# Reading a nanobody interface through its substitutions

Our target was a DUF6966 domain-containing protein from Pseudomonas, possibly a single domain of it: MTFDVENSRAIRDVASQMIILLIDGGAGEWGRTLVLQVRNLDSDPESVASNILSMYSGMGSLNDVVLSKDGKILKKENDNLDDLRERLYQLCL

Our starting binder was a nanobody of 122 residues: QVQLQESGGGLVQAGGSLRLSCAASGRTDDVLAMGWFRQAPGKEREFVAAVLWFVDKIYNADSVKGRFTISRDNAKNTVSLQMNSLKPEDTAVYYCAASLSGEFKEEKIDYWGQGTQVTVSS

Modelled complex:
């Protein structure tokens, strides 16, 4: 996979939006995991893309995350996260 | 393993302004959010304001929105709270707080400062 400046910028933008949703929705440890990957994006973008893709695999993965607050499922925020998860996945392929 | 040092507390008249600072030291690379809680005598500690370190996001409690402004200096690992239009009900001990997960609820805070007294006289 070949990365350029525009692809890295898109990954950073989508991931940053996801990070905020994850933190606000009670999944801060997933937000932290993304922050650690995005920190390395400029220096090692291919490794970051591979690591992010691996977050979509297995039980309890990023795909299983459901955002909630005060015991309530955040429907609109989960819909937004669904869109962002798909966009991030496609950017890292 | 993260140490938080508050400064800038004191006595101020109602309508006045005060600026709090909190410097973080130690293993600070892992901190995702910093901000402030406060506790008035006889009350539970309450959230005031927070900032996320990696992304451009600020949170304010409704009671201080428009009057308090939180800002950060990543190079110095410092967060500041500019408090304007102070009221007697803002009187409290203000605690700097840091969260490794970025979640800024009291039970999710990983490190606390010792607190700095803010007193607003009428």

The site was mostly helical. It offered greasy side chains in I19, I20, I23, V35 and V38, polar or charged ones in S16, D24, E29, R32 and R39, and a bare patch of backbone at G28. Loop residues G26, A27 and D70 completed it. Numbering runs straight along each chain, without an antibody scheme.

Every structure and every effect on binding described here came from computation, and none from measurement. Each mutant was compared with the parent sequence, meaning the best design up to that point. Substitutions always refer to the binder.

## CDR2 and the target's D24

We begin with Y59Q. The CDR2 tyrosine had lain against the target's D24 and formed a hydrogen bond with it. Predicted affinity decreased sharply, and the mutant could not be placed on the target with confidence. Glutamine can also donate a hydrogen bond, so the tyrosine's reach and rigid ring may have mattered too.

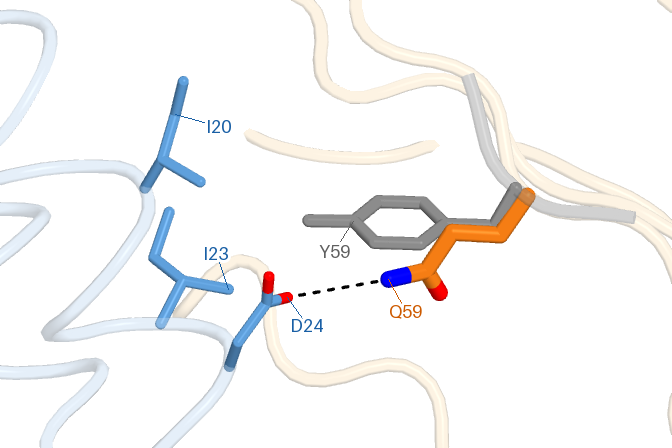
Y59Q near the target's I20, I23 and D24, with the old side chain in gray, the new one in orange and target residues in blue. Dashes in these pictures mark polar contacts in a single prediction; a bond that most other predictions lack is treated as absent in the text.

Y59M replaced the same tyrosine, the partner of the target's D24, with a flexible, nonpolar side chain. It came out behind in the prediction, though less so than glutamine, and its placement was also uncertain. Neither replacement offered both a flat surface and a hydroxyl, which suggested that the aspartate was best served by the combination.

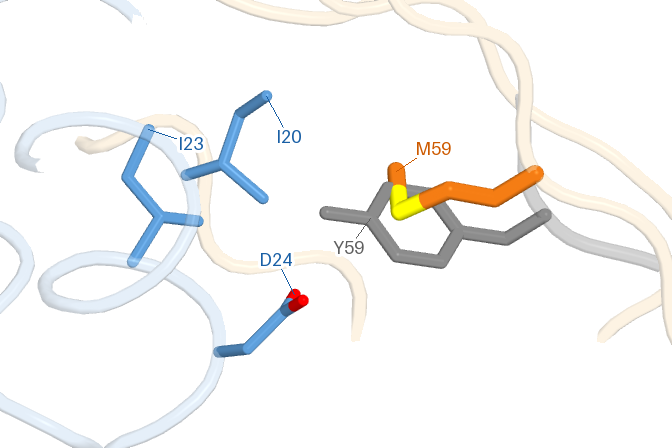
Y59M beside the target's I20, I23 and D24.

Next came K57Y/S101Q. The CDR2 lysine had rested on the target's I20, and the CDR3 serine on its G28. The pair was predicted to diminish binding, with no reliable bound arrangement. Both new side chains were bulkier and might have crowded the interface, but their effects could not be separated.

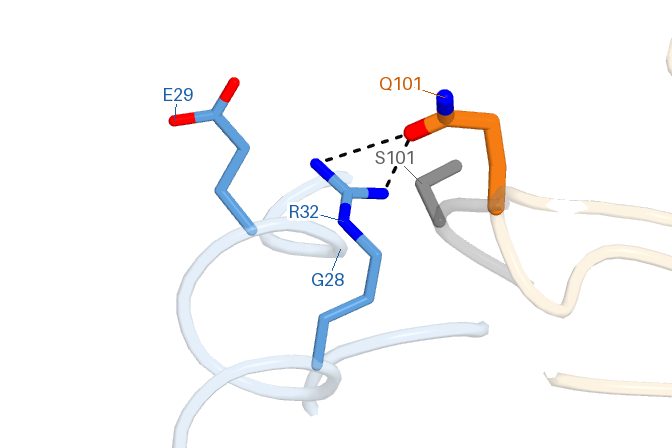
S101Q with the target's G28, E29 and R32.

## CDR3 and the surface around the target's G28

S101N/E103F altered two binder residues that touched the target's G28. The glutamate had also packed against G26 and hydrogen-bonded to the backbone of G28. The result was a large predicted loss, and the binding geometry was left in doubt. A phenylalanine side chain cannot make that hydrogen bond, which offered one possible explanation.

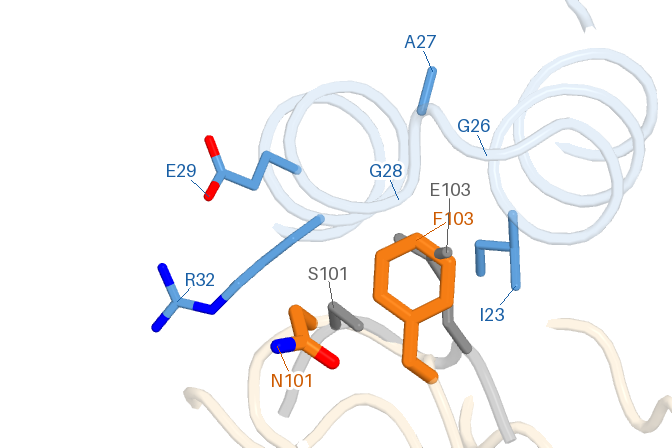
S101N/E103F among the target's I23, G26, A27, G28, E29 and R32.

E103T changed only that glutamate, with its hold on the target's G26 and G28. This mutant came out far behind in the prediction and had no trustworthy placement. Here one substitution was enough. Glycines leave the backbone exposed, and a long side chain ending in a carboxylate can reach in to accept a hydrogen bond. Threonine, although polar, was probably too short.

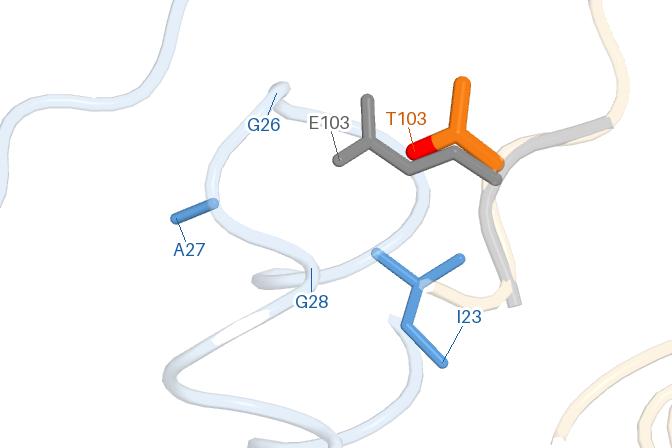
E103T facing the target's I23, G26, A27 and G28.

V55P/E103Y combined another replacement of the glutamate at the target's G28 with a change to the CDR2 valine that lay on its S16 and I20. Predicted affinity fell steeply, and no dependable complex emerged. Proline may have distorted CDR2, although removing the glutamate could have been sufficient.

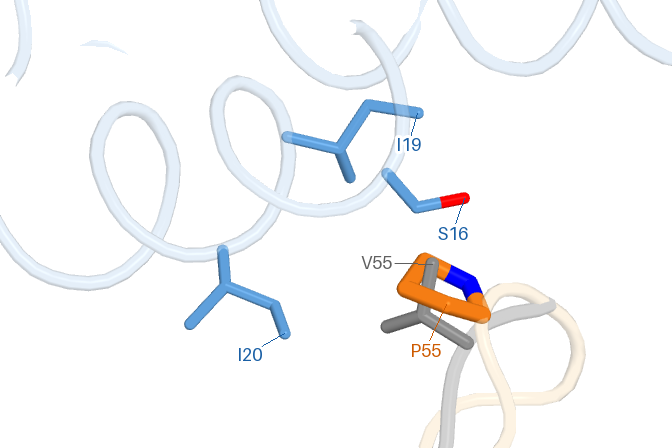
V55P next to the target's S16, I19 and I20.

## Contacts across the three loops

D30G/L52R/K105R involved every CDR. The binder's D30 and K105 had formed salt bridges with the target's R32 and D70, respectively, while L52 had packed against the target's I23. The trio was predicted to diminish binding greatly, and its position on the target was unresolved. Deleting a carboxylate and putting a charge against an isoleucine were both plausible costs, but neither was tested alone.

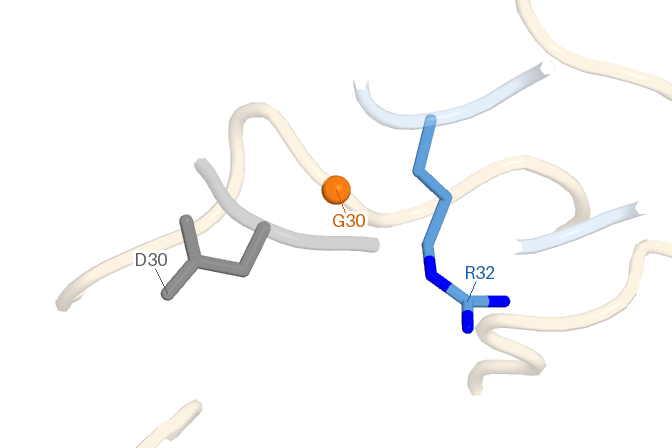
D30G near the target's R32.

S101G/G102S/E103A rewrote a stretch of CDR3 in which the serine met the target's G28, the glycine grazed I23, and the glutamate engaged G26 and G28. A large predicted loss followed, without a convincing bound structure. Alanine could not supply the glutamate's hydrogen bond, and moving the glycine may also have changed how the loop could bend.

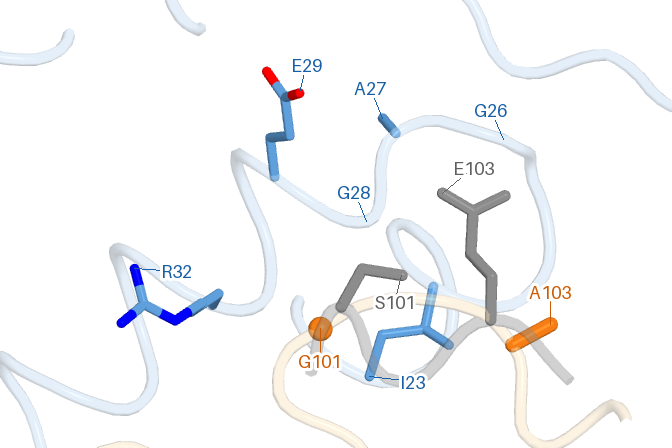
S101G/E103A with the target's I23, G26, A27, G28, E29 and R32.

V55P/K57R/E103Y took an earlier pair and added a change to the lysine on the target's I20. The valine had covered the target's S16 and I20, and the glutamate its G26 and G28. This combination also finished far behind in the prediction, with its placement uncertain. Arginine did not rescue the pair, and we learned little about its own effect.

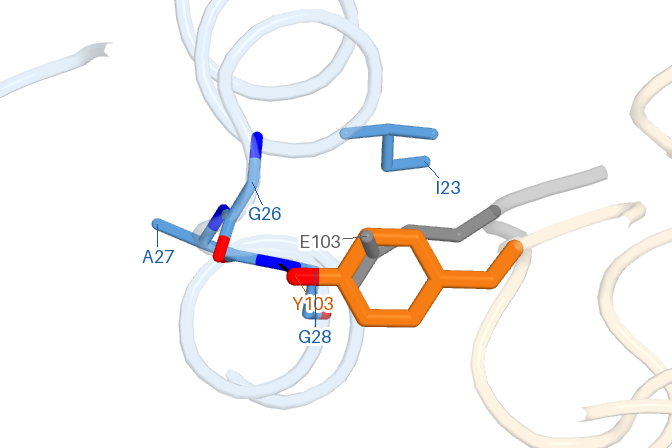
E103Y opposite the target's I23, G26, A27 and G28.

## The edges of the interface

In D29W/S101Q, the CDR1 aspartate had made a backbone hydrogen bond to the target's R39, and the serine had touched its G28. Predicted affinity decreased. Tryptophan kept the bond, as a backbone interaction allows, and glutamine reached the target's E29 as well as G28. However, the binder's F54 lost contact with the target's V38. Extra contact at the edge may have come at the expense of hydrophobic packing, though either substitution could have been responsible.

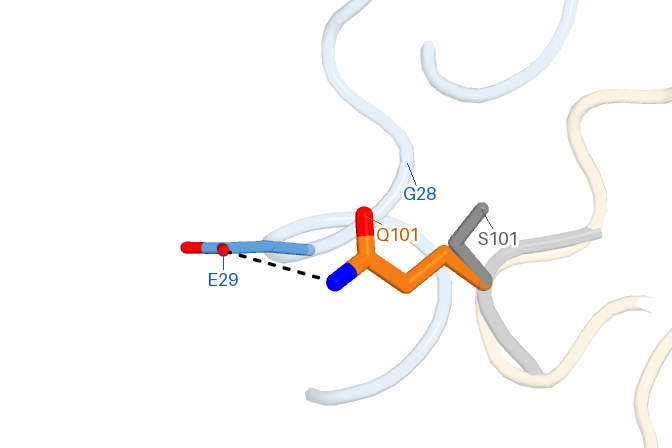
S101Q against the target's G28 and E29.

E106L changed a CDR3 residue with no lasting contact with the target. Predicted affinity was essentially unchanged, so the parent sequence stayed. Leucine made no steady contact either, while the neighboring K105 lost its salt bridge to the target's D70. That bridge seemed dispensable, as exposed ion pairs often are.

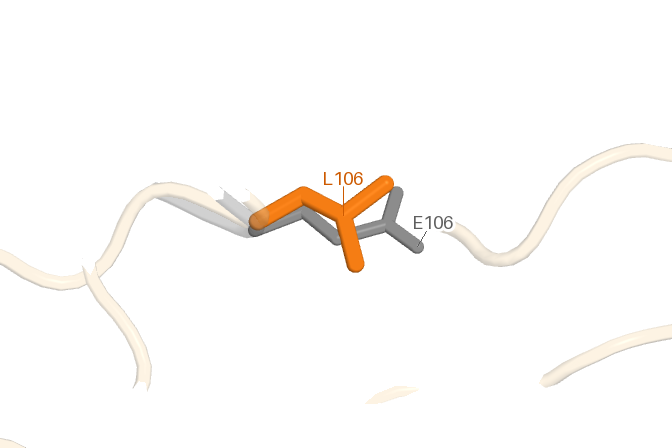
E106L, with no target residue close enough to be drawn.

S101N was then tried by itself, replacing the serine on the target's G28. It was predicted to boost binding and became the parent sequence. Asparagine kept that contact and extended to the target's E29. A modestly larger polar side chain seemed to suit this spot, although reach could not be the whole story, since glutamine had touched E29 too. The result also pointed to E103F as the likely liability in the earlier S101N/E103F pair.

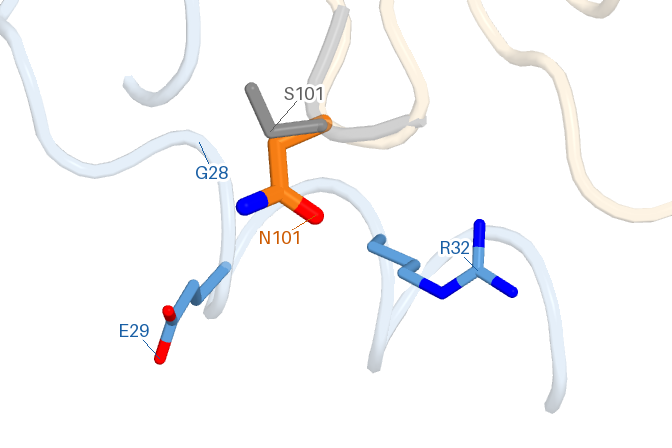
S101N beside the target's G28, E29 and R32.

## Around the target's R32 and V35

L32E put an acid in CDR1, where the binder's leucine had packed on the target's R32 and V35. The mutant came out level in the prediction and was not kept. Glutamate only brushed the target's I23 and V35, forming no salt bridge. The binder's D30 and L100 also lost the backbone hydrogen bonds they made to the target's R32 in the parent sequence. The contacts did not explain why these losses cost so little.

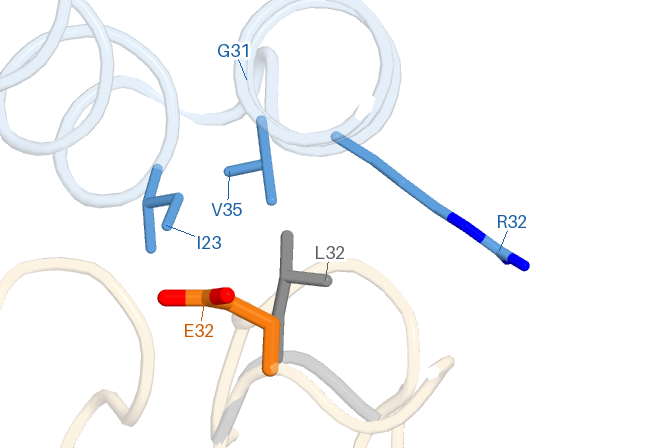
L32E with the target's I23, G31, R32 and V35.

D29A/F54V/G102K replaced the aspartate whose backbone bonded to the target's R39, the phenylalanine then resting on its V35 and R39, and the glycine that skimmed its I23. Predicted affinity decreased dramatically, and no credible placement was found. Valine would cover less hydrophobic surface than the ring, and lysine might not fit where glycine had, but the three effects remained entangled.

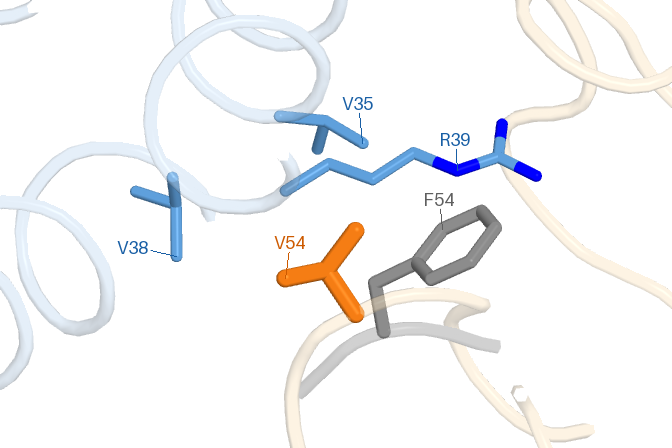
F54V near the target's V35, V38 and R39.

I58T/N101Y/E106P changed the asparagine on the target's G28 and E29, along with two binder residues that made no steady contact. It gave a predicted loss. Threonine and proline stayed clear of the target, while tyrosine kept the asparagine's contacts and added the target's R32. Meanwhile, the binder's E103 lost both its packing and its hydrogen bond at G28. The large ring, or the proline's constraint on the loop, may have pulled that glutamate out of place.

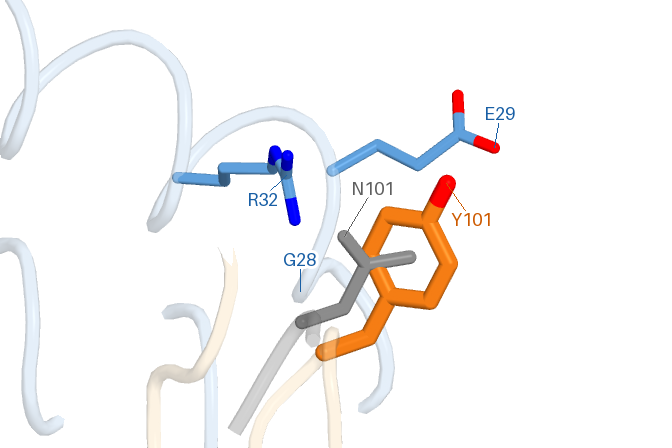
N101Y against the target's G28, E29 and R32.

In W53L/L100V, the CDR2 tryptophan had no persistent target contact, and the CDR3 leucine had a backbone hydrogen bond to the target's R32. The pair came out ahead in the prediction and was carried forward as the parent sequence. Valine retained the bond and also packed against that arginine. The new L53 remained out of contact, and the binder's F54 slipped off the target's R39. Closer packing or a subtle reshaping of the loops could have helped, and neither substitution could claim sole credit.

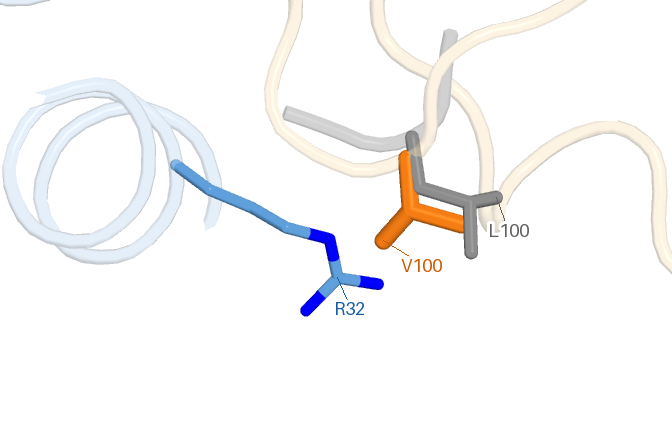
L100V beside the target's R32.

L32E/M34V/F104M revisited the leucine on the target's R32 and V35, together with two binder residues lacking steady target contacts. Predicted affinity increased, and all three substitutions were kept. This time the binder's E32 formed a salt bridge with the target's R32 while packing on V35. The new V34 and M104 made no steady contact.

The surroundings shifted as well. The binder's D30 gave up its salt bridge to the target's R32, and V100 lost both its bond and its packing there. In exchange, the binder's D29 gained a backbone hydrogen bond to that arginine, F54 returned to the target's R39, and V55 reached its I19. Since L32E had been neutral before, the accompanying substitutions or the inherited W53L/L100V may have positioned the glutamate to use its charge, or may have helped in their own right.

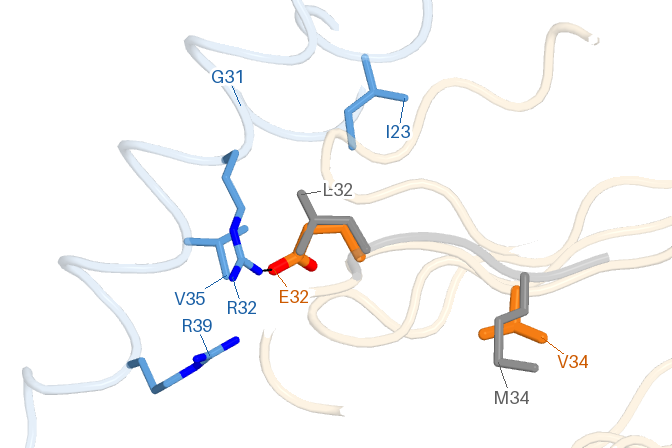
L32E/M34V with the target's I23, G31, R32, V35 and R39.

## The interface as a whole

That mutant was the best design overall. It carried L32E/M34V/W53L/L100V/S101N/F104M, had a confidently modelled interface, and came out far ahead of the starting nanobody in the prediction.

Its sequence was: QVQLQESGGGLVQAGGSLRLSCAASGRTDDVEAVGWFRQAPGKEREFVAAVLLFVDKIYNADSVKGRFTISRDNAKNTVSLQMNSLKPEDTAVYYCAASVNGEMKEEKIDYWGQGTQVTVSS

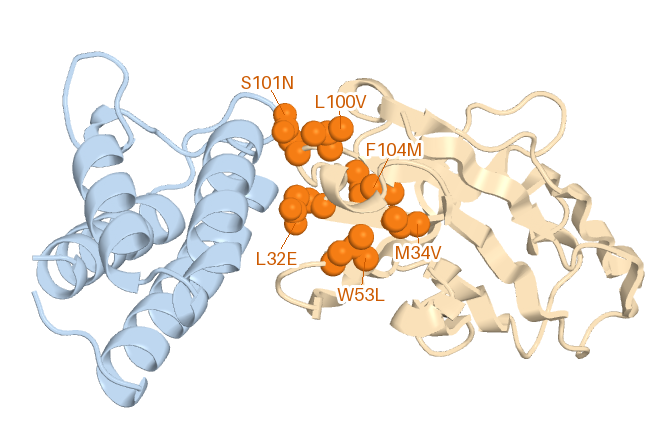
The whole final complex, with the target in pale blue, the binder in pale orange and the side chains that differ from the start as orange spheres.

So what did this target want? The clearest preferences in the predictions were for a tyrosine at binder position 59, packing and hydrogen-bonding at the target's D24, and a glutamate at 103, reaching the backbone of its G28. At 101, they favored the compact, polar asparagine against the target's G28 and E29.

The favored design also covered the target's greasy helical surface with CDR2, placing L52 on I23, F54 on I19, V35 and V38, V55 on I19 and I20, and the hydrocarbon stem of K57 on I20. Those positions were never varied alone, so their need for nonpolar surface remained an inference. The target's R32 was met by the backbones of the binder's D29 and D30 and by an acid at 32, a choice favored only alongside other substitutions.

The predictions argued against replacing the binder's Y59 or E103 and, more tentatively, against bulk at 101, proline at 55, a charge at 52 or a smaller side chain at 54. The salt bridge to the target's D70 appeared optional, and added contacts were a poor bargain when they came with a disturbed hold on its G28.